# Side-chain choices in a minibinder against a PALP domain protein

How does a small protein hold a surface that mixes greasy side chains with polar loop backbone? Covering the first is favorable, but stripping water from the second costs energy unless new hydrogen bonds compensate. Our target, a tryptophan synthase beta chain-like PALP domain-containing protein from Actinomycetes, poses this problem.

Target sequence: MRREGARPYLIPFGGSSSLGARGYVDGGNELLVQLPEARHVVVAVGSGGTMAGLIGALGEERVLGVHCGAVSEPASAVAGFAGGLTGRSVTPGALRIRTDQVGAGYGVLNEPVLEAMRTAATLEGIVLDPVYSGRAMAGLIQAVRDGDVRRGERTVFLHSGGLPGLFGHAQTVHRCVTALHGFKAV

Starting minibinder, 89 residues: SISDIKPKPEFLKLWDSMSKEEKEKSIEYALKIVSLVFGNDPDLKRKFRNFFEAIDTGKVEEAVKEFNPEQLKILRAFLRSFGVIPVAN

In silico complex, binder last:
Amino acid sequence: MRREGARPYLIPFGGSSSLGARGYVDGGNELLVQLPEARHVVVAVGSGGTMAGLIGALGEERVLGVHCGAVSEPASAVAGFAGGLTGRSVTPGALRIRTDQVGAGYGVLNEPVLEAMRTAATLEGIVLDPVYSGRAMAGLIQAVRDGDVRRGERTVFLHSGGLPGLFGHAQTVHRCVTALHGFKAV
Amino acid sequence: SISDIKPKPEFLKLWDSMSKEEKEKSIEYALKIVSLVFGNDPDLKRKFRNFFEAIDTGKVEEAVKEFNPEQLKILRAFLRSFGVIPVAN
């Protein structure tokens, strides 16, 4: 599926920086140096901090967020964070945020997300989580299908280093475990 | 074959700060993800559990050696993806 000119460029956006939206401004600036032609940078939207930081470096047009269901108003949350980081007005309605991957709700795994996780593991050797990065990948897959991301457009999928907050965040661990209870292993 | 899978210092500090219950829930999560993505393989799940338990006992190298080459690829991918070892290697 993603073997030709439409293949997204997958970047493990990892390492130490899950520290806040400012760290993602730095990451976005580094990305511009490495891939100045990037048209779409795809990221999960939980609290909105990651997308807000990337917008600060890349602008609204280049960042495609996939809402995970953690907040009721993701566009407003992202716009607020980005406004605070950049000092400029960021309009929620101008943000590229997909809301089609929430499914039954935050913390509930659905089949498109599971298939995205298996695809990423098989093709790229990347293990996505079922709440955030798995949803982001499912959203990217759907964005390709519906033309929001077109063949030939340079696309970057940011894998934010999995769950740095998971191992220090009992609430996040609990939500992830709960999301898995209804699914059987293959 | 690289046998230098070593948890990052900041991960070790985090792990040491976690309660026994928090550690067990994190291991449970890891095992479920591995099962959902790679299939239900009791041998692989046992080795994954042994790896995380080995962090507490200082026997990580011994635990890593038990993984066959295909299992080691899965372990490395998981550990990178969840911030346990560096992404660059």

All structures and outcomes here are a model's predictions, plausible but unmeasured. Each step modifies the best design so far and is compared with it.

## p.Lys32Trp/p.Ser35Trp/p.Phe38Met/p.Ser81Thr

Which word fits this variant's predicted binding, stronger or weaker? Weaker. Beforehand, Lys32 rests on target Leu180, Phe38 covers target Ala121 and Val127, Ser81 hydrogen-bonds to that valine's backbone, and Ser35 hardly participates. The variant cannot be placed reliably, so the cause is unclear.

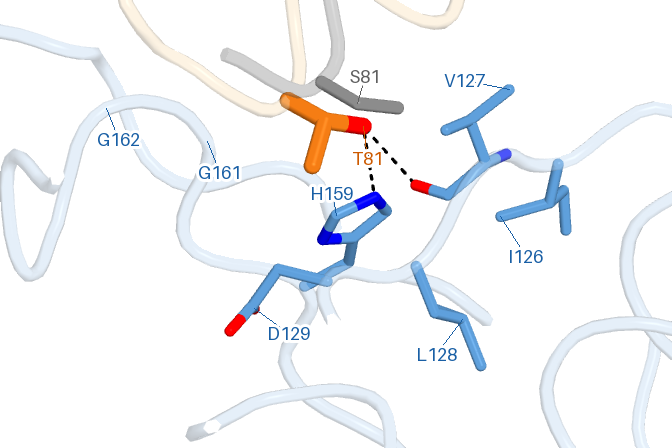
Binder p.Ser81Thr near target Val127 and Gly162, with the old side chain gray, the new orange and target residues blue. The close-ups each come from a single predicted structure, whose polar contacts are dashed; the discussion ignores those that don't recur across predictions.

## p.Phe82His

So if we introduce p.Phe82His, does predicted binding go down? No, it goes up, and we keep histidine. Phe82 lies against target Val127, Asp129 and Gly162, whereas His82 has no lasting partner. The gain may be indirect: the binder shifts, bringing Phe78 onto target Phe167 and letting Ser26 hydrogen-bond to that residue's backbone.

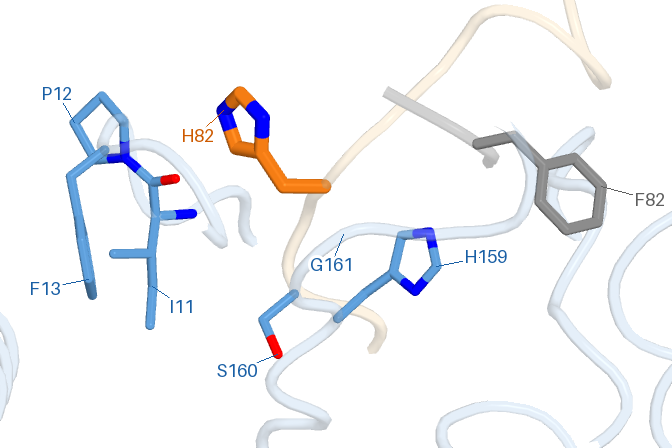
Binder p.Phe82His near target Pro12 and His159, with the old binder overlaid on the new pose.

## p.Leu14Ile/p.Lys25Arg/p.Tyr29Ala/p.His82Tyr

What should we expect from these four replacements? Probably much improved binding, so all carry forward. Unlike histidine, Tyr82 hydrogen-bonds to the backbone of target Val127, Leu128 and Asp129 while touching Leu166. Binder Ile14 trades target Gly168 for Phe167, Arg25 stays peripheral, and Ala29 surrenders tyrosine's broad packing. A ring tipped with a hydroxyl plausibly suits the mixed surface facing position 82, though its contribution is not isolated.

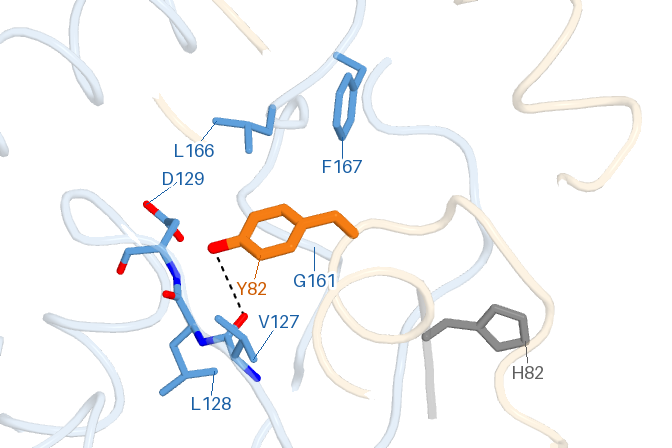
Binder p.His82Tyr near target Val127, Leu128 and Asp129, with the old binder overlaid on the new pose.

## p.Arg25Val/p.Glu28Ala/p.Leu36Lys/p.Ser81Val

Does this set bind better or worse than the best design so far? Far worse, the model predicts, with no dependable pose. Arg25 and Glu28 only graze the target, but Leu36 packs against target Leu180 and Ser81 hydrogen-bonds to target Val127. Adding charge at 36 or removing the hydroxyl at 81 might be responsible.

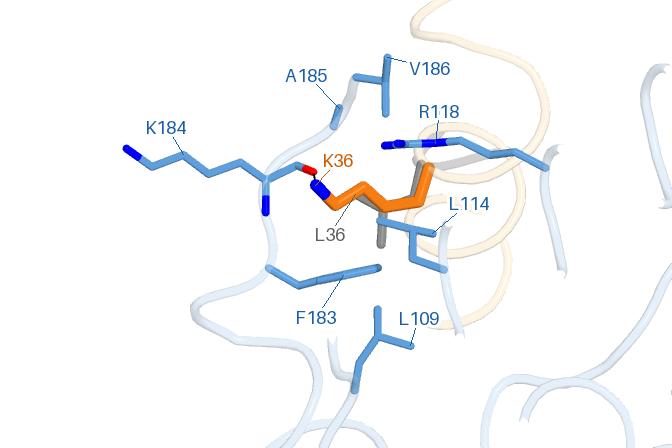
Binder p.Leu36Lys near target Leu114, Arg118 and Phe183.

## p.Ile33His

If p.Ile33His were made, would the binder lose grip? Yes, its predicted grip loosens greatly. Ile33 sits among target Pro130, Leu166 and Leu180. Histidine reaches target Met117 and hydrogen-bonds to the Leu128 backbone, but the binder moves and its Phe78 leaves target Phe167. The new bond apparently cannot pay for a polar ring in greasy surroundings.

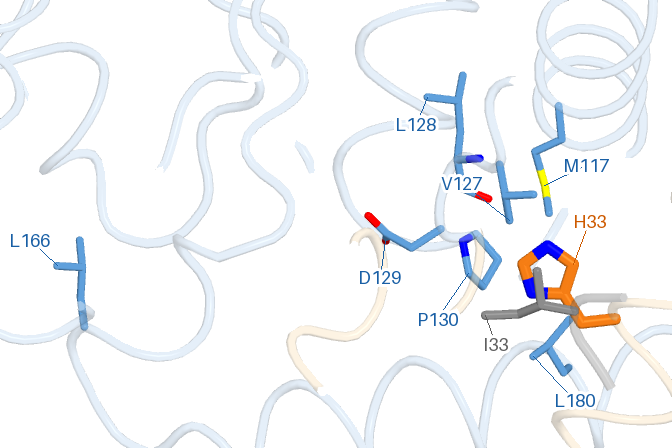
Binder p.Ile33His near target Leu128, Pro130 and Leu180.

## p.Phe78Met

Stronger or weaker with p.Phe78Met? Weaker, by prediction. Phe78 presses against target Leu166 and Phe167, while methionine merely brushes target Val127. A flexible chain seems a poor substitute for the broad aromatic face.

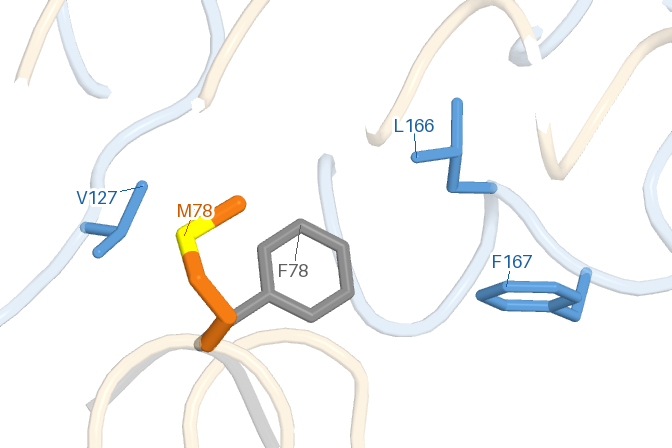
Binder p.Phe78Met near target Val127, Leu166 and Phe167.

## p.Val87Pro

If we introduce p.Val87Pro, does modelled binding drop? No, it holds about steady, and valine stays. Both residues touch target Pro12 from a binder loop despite a shifted pose, suggesting that either small nonpolar group serves.

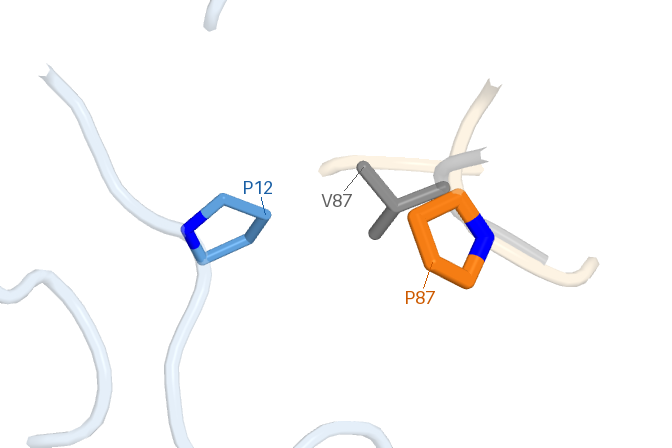
Binder p.Val87Pro beside target Pro12.

## p.Ala29Met/p.Phe52Met

What is the expected outcome of this pair? Probably improved binding, and both are kept. Where Ala29 scarcely reaches the surface, Met29 meets target Phe167, Val173, Cys176 and Val177. Binder Met52 largely gives up phenylalanine's contact with target Phe167. Filling the hydrophobic space at 29 may outweigh that loss, but the replacements arrive together and the pose changes.

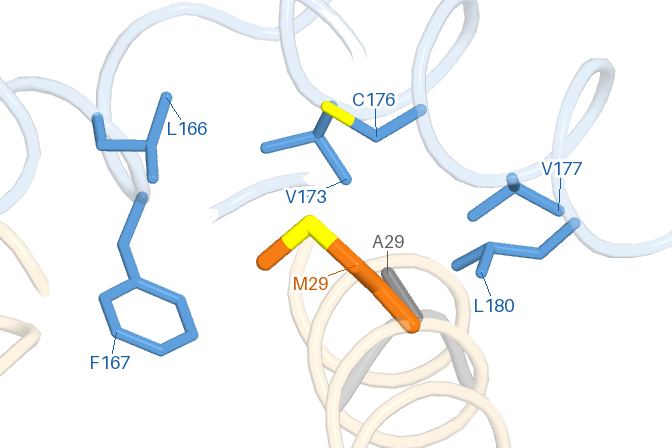
Binder p.Ala29Met near target Phe167, Val173, Cys176 and Val177.

## p.Phe11Tyr/p.Glu22Trp/p.Met29Tyr/p.Val87Phe

Can you tell whether these aromatics leave binding better or worse? Worse, in the model. Tyr11 exchanges target Phe167 for Leu163, while Trp22, Tyr29 and Phe87 all reach more surface than their predecessors. However, binder Met18 loses target Phe167, and binder Ile33 loses target Pro130. Added bulk may disturb existing packing.

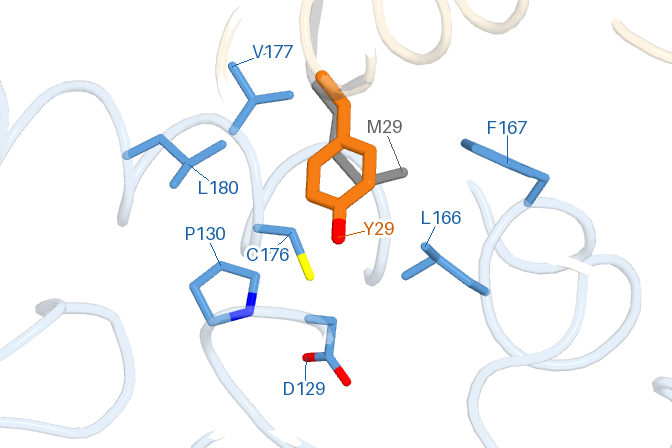
Binder p.Met29Tyr near target Pro130, Leu166 and Leu180.

## p.Ile14Lys

Would p.Ile14Lys cost the binder grip? Yes, it is expected to loosen. Ile14 contacts target Pro164; lysine lies against target Phe167 instead, which binder Tyr82 now leaves. Charge may be unwelcome on this nonpolar patch.

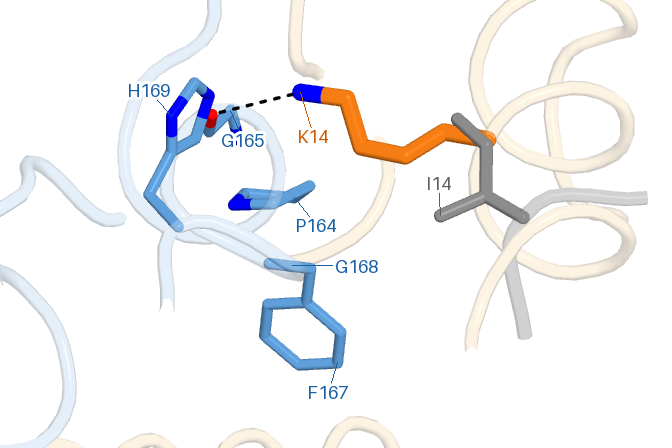
Binder p.Ile14Lys near target Pro164 and Phe167.

## p.Ile33Thr

Which describes p.Ile33Thr, stronger or weaker binding? Much weaker, as modelled. Isoleucine nestles against target Pro130 and Leu180, which the smaller, polar threonine only skims. Together with histidine's result, this suggests that position 33 needs nonpolar bulk.

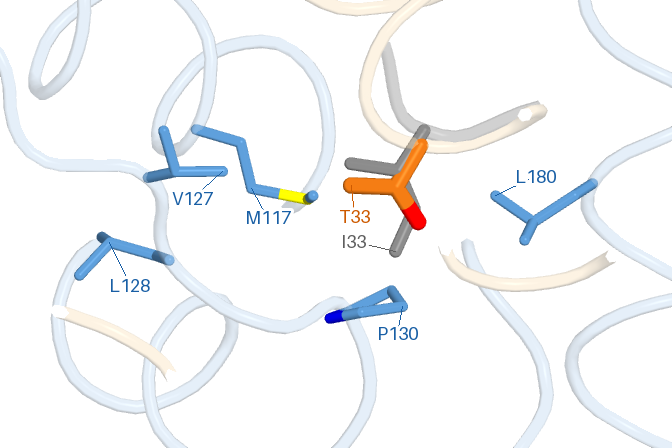
Binder p.Ile33Thr near target Met117, Pro130 and Leu180.

## p.Ala77Ser

So with p.Ala77Ser, does predicted binding fall? Yes, it drops. Ala77 hardly meets the target, whereas serine hydrogen-bonds to the backbone of target Gly125 and touches Ile126 in a shifted pose. These added contacts do not explain the decline.

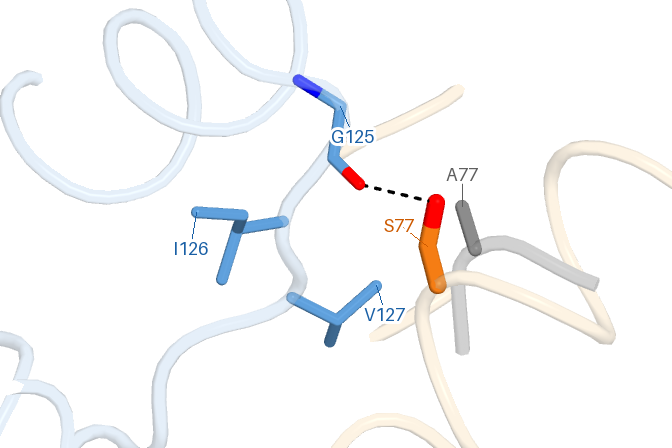
Binder p.Ala77Ser near target Gly125, Ile126 and Val127.

## p.Arg25Lys/p.Ser26Asp/p.Glu28Asp/p.Tyr82His

What outcome do you expect here? Probably greatly diminished binding. Lys25 lacks arginine's hydrogen bond to target His174, the shorter Asp28 loses target Val177, and Asp26 puts charge against target Phe167. Binder His82 bonds to the backbone of target Val127 but forfeits tyrosine's bonds to Leu128 and Asp129. Any of these could contribute.

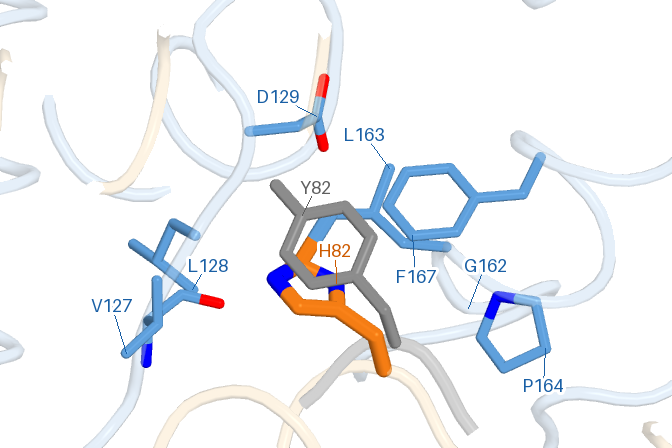
Binder p.Tyr82His near target Val127, Leu128 and Asp129.

## p.Met18Tyr/p.Leu36Trp

Does this pair leave us better or worse off than the best design so far? Worse, in predicted binding. Tyr18 adds target Pro164 to methionine's Phe167 contact. Trp36 retains the backbone hydrogen bond to target Arg118 and gains Leu109, Leu114 and Pro130. Accommodating these rings may be costly, since the binder shifts and its Glu22 and Arg25 lose their partners.

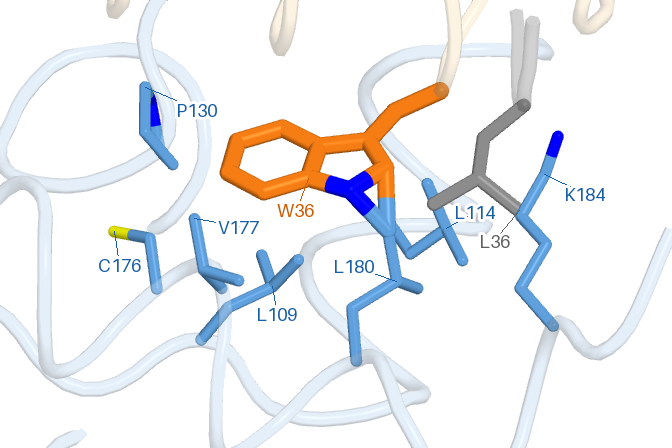
Binder p.Leu36Trp near target Leu109, Leu114 and Pro130.

## p.Lys32Leu

If p.Lys32Leu were made, would the grip loosen? Yes, sharply, the model predicts. Lys32 spans target Leu180 and His181, while leucine takes Val177 and Leu180. The pose shifts, and binder Phe11 and Met18 leave target Phe167. Lysine's longer reach may help keep the binder seated.

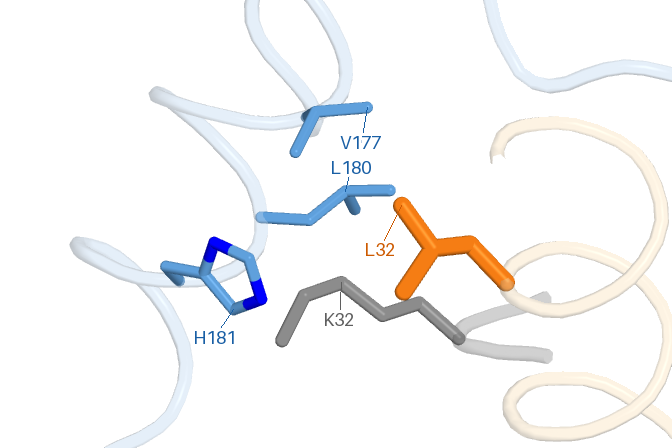
Binder p.Lys32Leu near target Val177, Leu180 and His181.

## What does this target want?

The best design in the series carries p.Leu14Ile/p.Lys25Arg/p.Tyr29Met/p.Phe52Met/p.Phe82Tyr and is predicted to bind far better than the start.

Its sequence: SISDIKPKPEFLKIWDSMSKEEKERSIEMALKIVSLVFGNDPDLKRKFRNFMEAIDTGKVEEAVKEFNPEQLKILRAFLRSYGVIPVAN

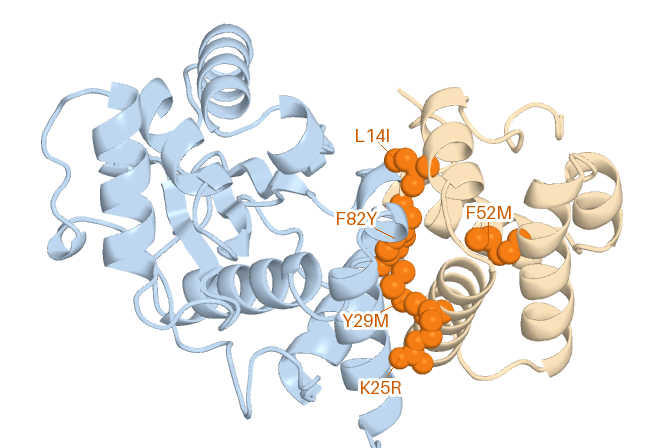
The final complex, with the target pale blue, the binder pale orange and side chains differing from the start as orange spheres.

The predictions favor well-fitted hydrophobic side chains: Ile33 against target Pro130 and Leu180, aromatic Phe78 against target Phe167, and Ile14 against target Pro164. They also favor the long Lys32 beside target His181. With support only from combined replacements, they favor flexible Met29 along the target helix bearing Val177, and hydroxyl-bearing Ser81 and Tyr82 facing the target backbone from Val127 to Asp129.

They disfavor polar residues at binder position 33, lysine at 14, serine at 77 and several bulky additions at once. A new contact is best judged alongside whatever the rest of the binder gives up for it.